Side-chain replacements in a minibinder against a DUF35 protein

The target is a DUF35 domain-containing protein from the Asgard group.

Target sequence: MVDITNLKYYTKDYLEGIDNKIFYGAKCNKCGNVMVPAKVLCTKPGCQSADIELIELKPEGKIAAFTCIGVGTTPFVERGYSIRNPYCVAIVQLDNGEMLSGQLLGDKESKITYDENQDPLIDGKPIKVGSEVMGDYDEYMEKLEGRRHGPDERKRCRLVFRLK

Starting binder sequence: GRRSRRLRFSFEFPYPDDDARVVEVVVDNPLVTAAVLLPSGRKVEVTLEHPEVDDEDELIRLVGDVMLAVIDALEAQQ

Predicted complex (target, then binder):
Amino acid sequence: MVDITNLKYYTKDYLEGIDNKIFYGAKCNKCGNVMVPAKVLCTKPGCQSADIELIELKPEGKIAAFTCIGVGTTPFVERGYSIRNPYCVAIVQLDNGEMLSGQLLGDKESKITYDENQDPLIDGKPIKVGSEVMGDYDEYMEKLEGRRHGPDERKRCRLVFRLK
Amino acid sequence: GRRSRRLRFSFEFPYPDDDARVVEVVVDNPLVTAAVLLPSGRKVEVTLEHPEVDDEDELIRLVGDVMLAVIDALEAQQ
């Protein structure tokens, strides 16, 4: 049994998977429960098995809920956020029933507009509860603070979702 | 800062009704309190712990975590 240390919320293995464009879940070999993100103990009531296997899943499902924040009177405006950069966040229910959140991106500029009924579109595609989405891996550079040696940043990925 | 940090957004949530909901979020690190007023006049409140938000990606994560917590609370009241 491999020691998967410190697997809590966003487990190290789950996050490293995303950095390598792999969407990991965990499967309990005792009861078959599938967990996202991965855990070191089965979360099914009455099980608590540590016989956990990492498995690759497809990050696809349907929007269970969403918001588009365009006029961002957010409390974080003084940190550089502005109304010029609207964004959408979705709660995605995967095929196995697990829910996770992620930014919803478009296929082009991720331009958010509204139709005549004030319903949002991203790059011209309607966003609705029930819309099918596929996960994708969005690369960015993370700044490294307090380092004495090595580069000042590293490449990371985050899981985002796009309308099918 | 120690000033009250507030985030306000609405989201589509079809259950128990179909209307978009306005969520008022108060951030007082490490606590985040979110409140939703339902059409019935009932108020749903949730509290969660969340790391301090330092950039746009963390803000997006906070919004998602709040939405999940609110959905869980609404479903628990069925």

All structures here are predicted, and each verdict on binding comes from scoring their interfaces, not from measurement.

The first mutant, R5G with D57E, scores about level with the starting design, which remains the reference. Glycine removes a positive charge from a binder loop near target Arg79 but gives up contact with target Pro75. In the binder's helix, Glu57 keeps the salt bridge that aspartate made to target Arg158. Relief of repulsion and loss of packing may cancel.

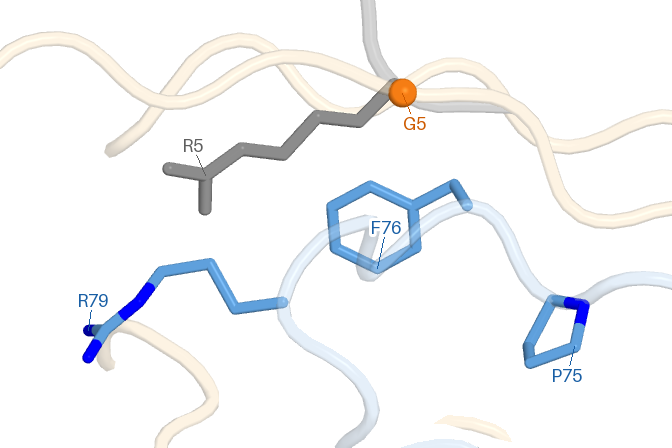
R5G near target Pro75, Phe76 and Arg79, with the old side chain gray, the new one orange and target residues blue. The close-ups each come from a single predicted structure, whose polar contacts are dashed; the text counts only contacts that most of the models share.

Combining L7M, E12P and L59M also leaves predicted binding about the same. Both methionines lie against target Pro75, and Met59 retains the contact with target Phe76. Proline, which has no amide hydrogen, ends the backbone pairing between position 12 of the binder's first strand and target Phe66. The shifted binder instead bonds from there to target Thr67, perhaps in compensation.

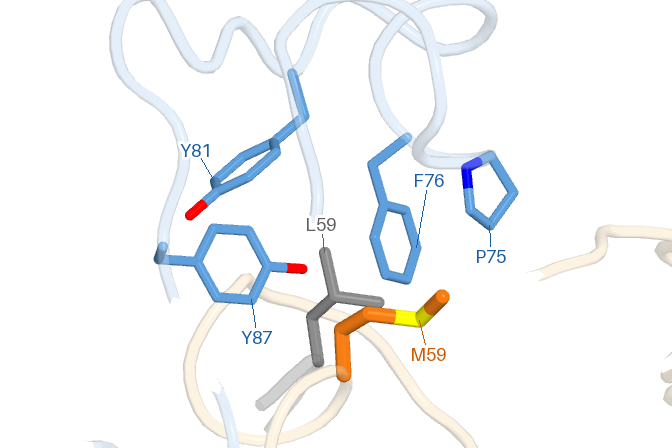
L59M beside target Pro75, Phe76, Tyr81 and Tyr87.

F9L alone is predicted to impair binding. The ring of Phe9, on the first strand, rests against target Thr67 and Ile69, which leucine scarcely reaches, and binder Phe11 also loses target Ala65. The smaller side chain seems unable to cover this face of the target strand.

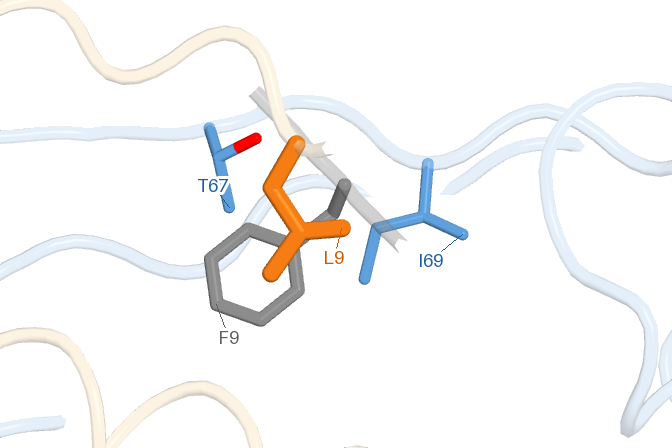
F9L beside target Thr67 and Ile69.

The pair F11K and L68A scores far below the reference. Binder Phe11 normally covers target Ala65 and Thr67, while Leu68 extends from the helix to target Ile91 and Met99. The mutant cannot be placed reliably, so its contacts are unknown. Charging one nonpolar contact and truncating another plausibly undermines both strand and helix.

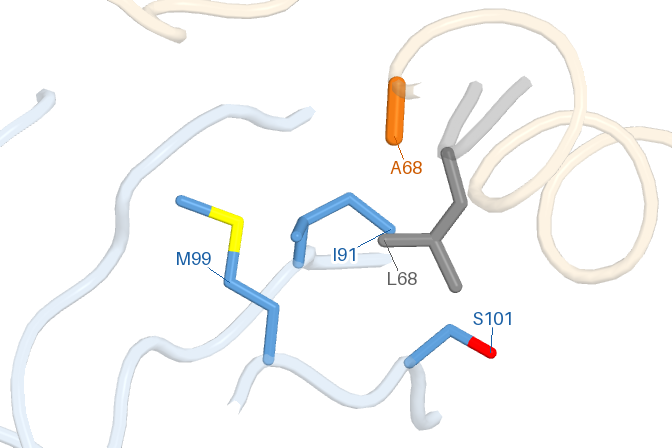
L68A, laid onto the earlier design's pose, near target Ile91, Met99 and Ser101.

G64S is computed to be unfavorable. Gly64 of the helix only grazes target Val89, Ile91 and Ser101. Serine gains a hydrogen bond to that Ser101, but the binder shifts and its Glu12 loses backbone pairing with target Phe66. Having no side chain here may let helix and strand seat together.

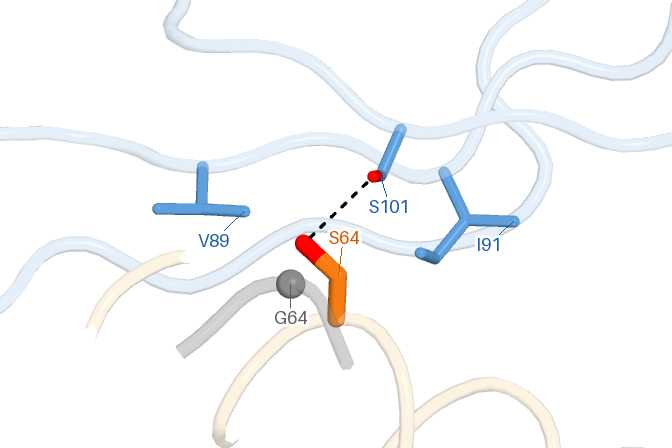
G64S facing target Val89, Ile91 and Ser101.

P14K is predicted to improve binding and becomes the reference. Pro14 of the first strand touches target Val129, whereas lysine lies against target Phe66, pairs with its backbone and forms a salt bridge to target Asp119. The strand shifts, so that binder Glu12 takes over from Ser10 in bonding to target Thr67, and binder Phe9 moves to target Pro75. Both the freed backbone amide and the positive charge probably help.

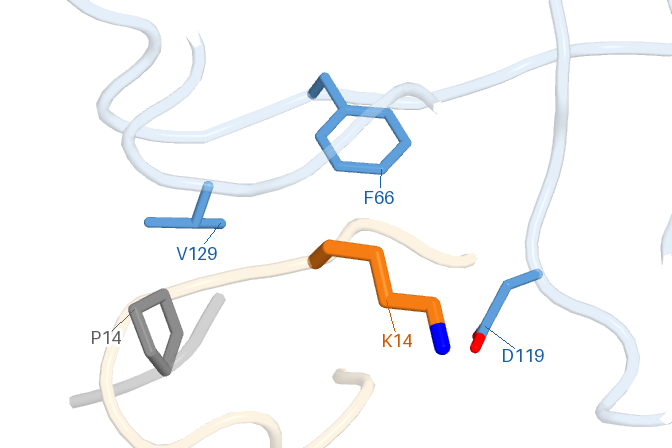
P14K with target Phe66, Asp119 and Val129, the old binder laid onto the new pose.

Together, F11M, E56Y and L59I score below this new reference. Tyr56 reaches from the helix to target Phe76, Arg79 and Tyr81 and hydrogen-bonds to target Tyr81 and Gln103, where glutamate made little contact. Ile59 adds target Pro75, but Met11 keeps only target Ile69, losing Thr67, and the pose shifts. The added helix contacts may not repay the disturbance to the strand.

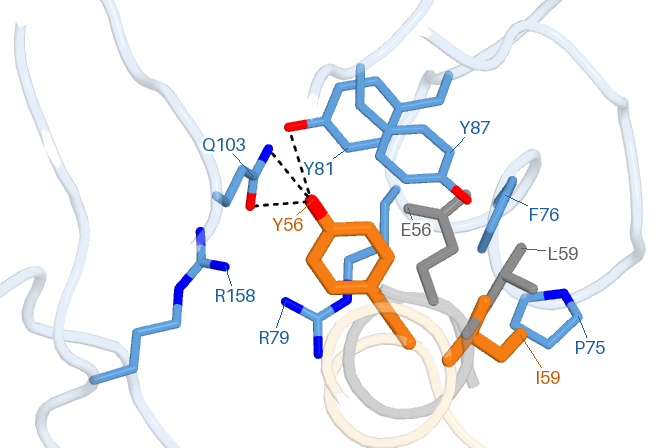
E56Y and L59I among target Pro75, Phe76, Arg79, Tyr81 and Gln103.

The mutant bearing L7M, L59M and R61E is computed to be neutral and is not kept. Met7 holds target Pro75 but lacks leucine's contacts with target Phe76 and Arg79. Met59 meets that phenylalanine as leucine did, and binder position 61 has no lasting contact with either charge, which may explain why the reversal is tolerated.

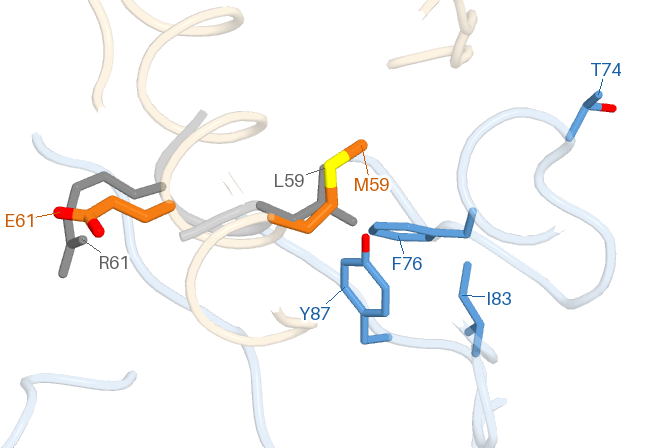
L59M and R61E, shown with target Thr74, Phe76, Ile83 and Tyr87.

Predicted binding is impaired by F9V with G64T. Valine loses the contact of binder Phe9 with target Pro75, threonine finds no steady partner, and the binder adopts a different pose. Their effects cannot be separated, but the result echoes the earlier costs of shrinking residue 9 and enlarging residue 64.

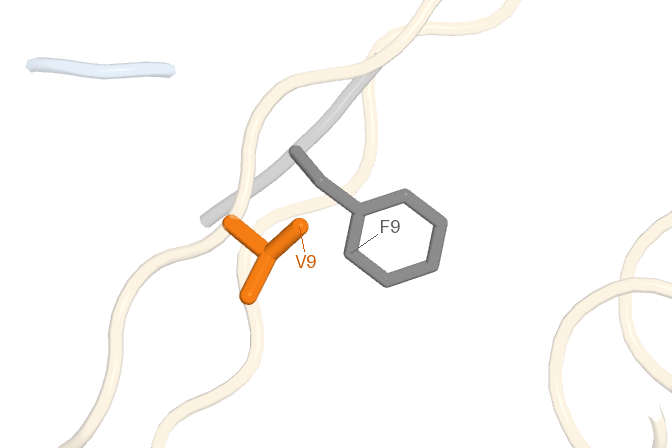
F9V, with the old binder laid onto the new pose and no target residue near enough to draw.

On its own, L7M scores on a par with the reference, and leucine stays. This first-strand position again keeps target Pro75 while releasing Phe76 and Arg79, suggesting that those latter contacts contribute little.

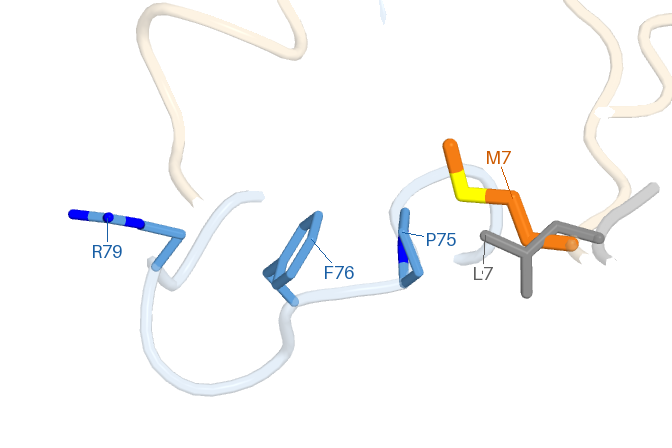
L7M beside target Pro75, Phe76 and Arg79.

V22L with L59M is computed to be favorable, and both replacements join the reference. Met59 keeps target Phe76 and extends to Ile83, while binder Met67 gains target Ala65. Residue 22, on the binder's second strand, has no persistent target contact before or after. Flexible methionine may suit the nonpolar patch, but earlier mutants containing L59M were neutral, so an indirect contribution from Leu22 is also possible.

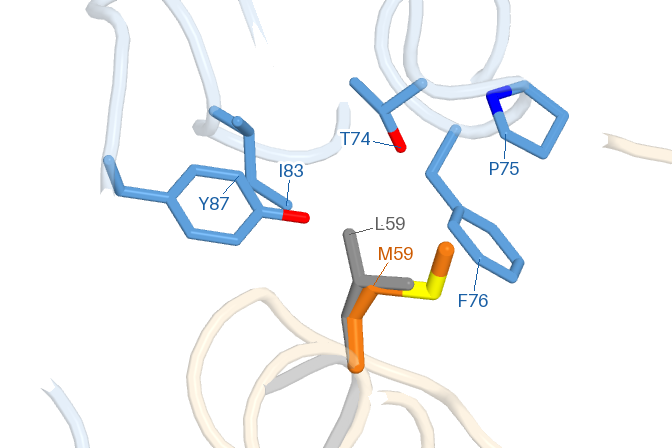
L59M among target Pro75, Phe76, Ile83 and Tyr87.

The combination K14W, E56F and L68I scores below the updated reference. Trp14 preserves backbone pairing with target Phe66 and adds contact with target Thr67 and Pro120, but forfeits the salt bridge to Asp119. Phe56 spreads over a target patch that includes Phe76 and Tyr81, while Ile68 loses target Met99 and binder Ile71 leaves target Ile91. Again, new aromatic contacts accompany a shifted pose and apparently fail to offset the losses.

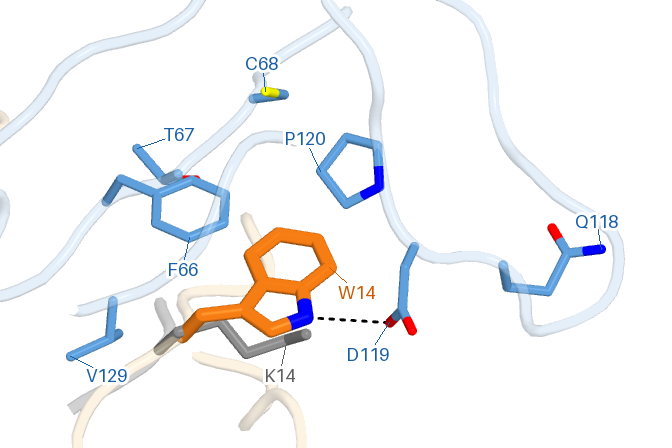
K14W near target Phe66, Thr67, Asp119 and Pro120.

L7M paired with A20R is predicted to impair binding. Residue 7 now only brushes the target as either leucine or methionine. On the second strand, Arg20 just skims target Val129, where alanine had no stable contact. The first strand slips back toward its starting arrangement, with binder Phe9 displacing Phe11 from target Thr67 and Ile69. That slip may be the cost, although the new side chains' contacts do not explain it.

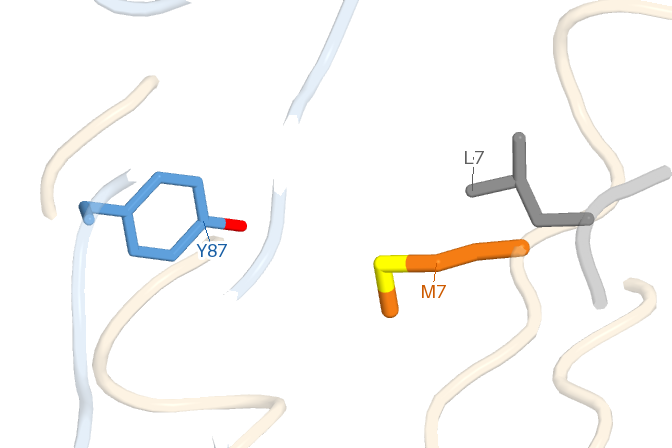
L7M near target Tyr87, the old binder laid onto the new pose.

K14L, E49Y and L68I together are computed to be strongly unfavorable. Leu14 maintains backbone pairing with target Phe66 but cannot form a salt bridge to Asp119. Ile68 again loses target Met99, and position 49, on the binder's fourth strand, engages the target in neither form. Binder Phe11 and Met67 also lose target Ile69 and Ala65, respectively. Both mutants that remove Lys14 carry L68I, so the lost charge and the branched helix residue are each suspect.

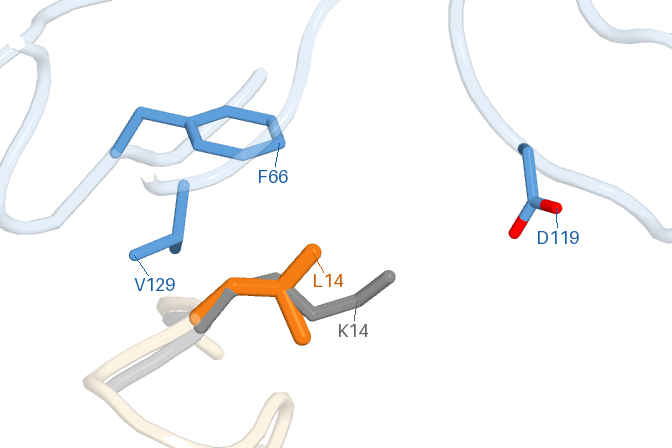
K14L with target Phe66, Asp119 and Val129.

The helix replacements E56L, D57Q and V63T make little predicted difference and are not retained. Leu56 meets target Tyr81 and Tyr87, and Gln57 meets target Tyr140 and hydrogen-bonds to Arg158, where the acidic residues made only glancing contact. Thr63 keeps valine's contacts with target Ile69 and Val89 and bonds to target Tyr87. The new hydrogen bonds may merely replace bonds to water.

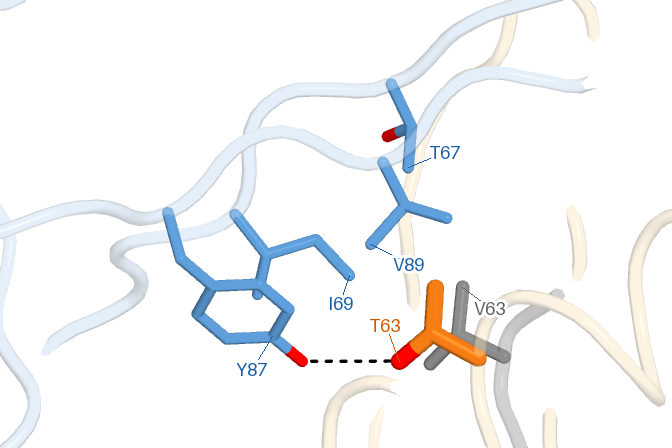
V63T among target Thr67, Ile69, Tyr87 and Val89.

With E12T, F13M and A20R, the mutant scores above the reference and replaces it. Thr12 keeps the backbone hydrogen bond to target Thr67, while Met13 largely gives up phenylalanine's contacts with target Ala65 and Thr67. Unlike alanine, Arg20 reaches a target loop, lying along Gln118, bonding to the backbone of Asn117 and Gln118 and forming a salt bridge with Asp119. This network is a plausible source of the gain, but arginine did not form it alongside L7M, so it may depend on the accompanying strand replacements.

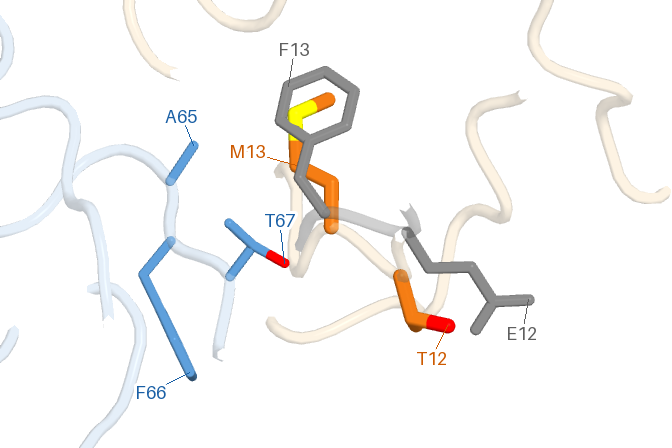
F13M and E12T beside target Ala65, Phe66 and Thr67.

This last mutant is the best design overall. It carries E12T, F13M, P14K, A20R, V22L and L59M, has a confidently predicted interface and scores far above the start.

Final binder sequence: GRRSRRLRFSFTMKYPDDDRRLVEVVVDNPLVTAAVLLPSGRKVEVTLEHPEVDDEDEMIRLVGDVMLAVIDALEAQQ

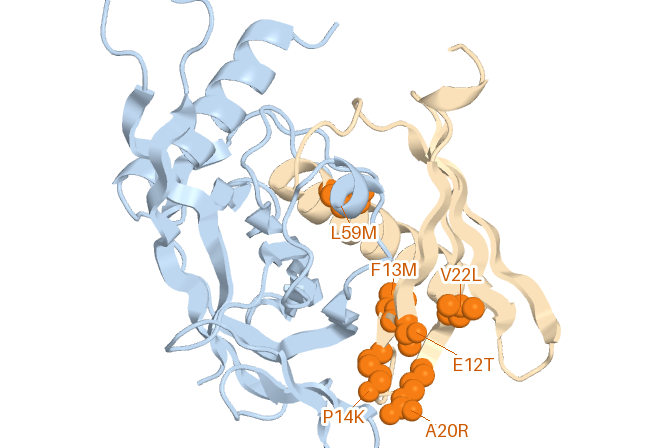
The whole final complex, with the target pale blue, the binder pale orange and side chains that differ from the start as orange spheres.

The predictions favor a binder that lays a strand along target Phe66 and Thr67, with backbone hydrogen bonds from positions 12 and 14 and a phenylalanine at 11 covering target Thr67 and Ile69. Long, positive side chains at binder positions 14 and 20 suit target Asp119 and its loop. On the helix they favor a nonpolar face, with Met59 against target Pro75 and Phe76, Ile60 and Val63 around target Val89, and Met67, Leu68 and Ile71 around target Ile91.

They also favor keeping the binder's Gly64 and Phe9, avoiding a side chain at the former and a smaller one at the latter. On the weaker evidence of combined replacements, they disfavor removing the charge at 14, replacing Phe11 or Leu68, and placing an aromatic ring at 56. Extra contacts appear to do little for predicted binding when they unseat the strand or the helix.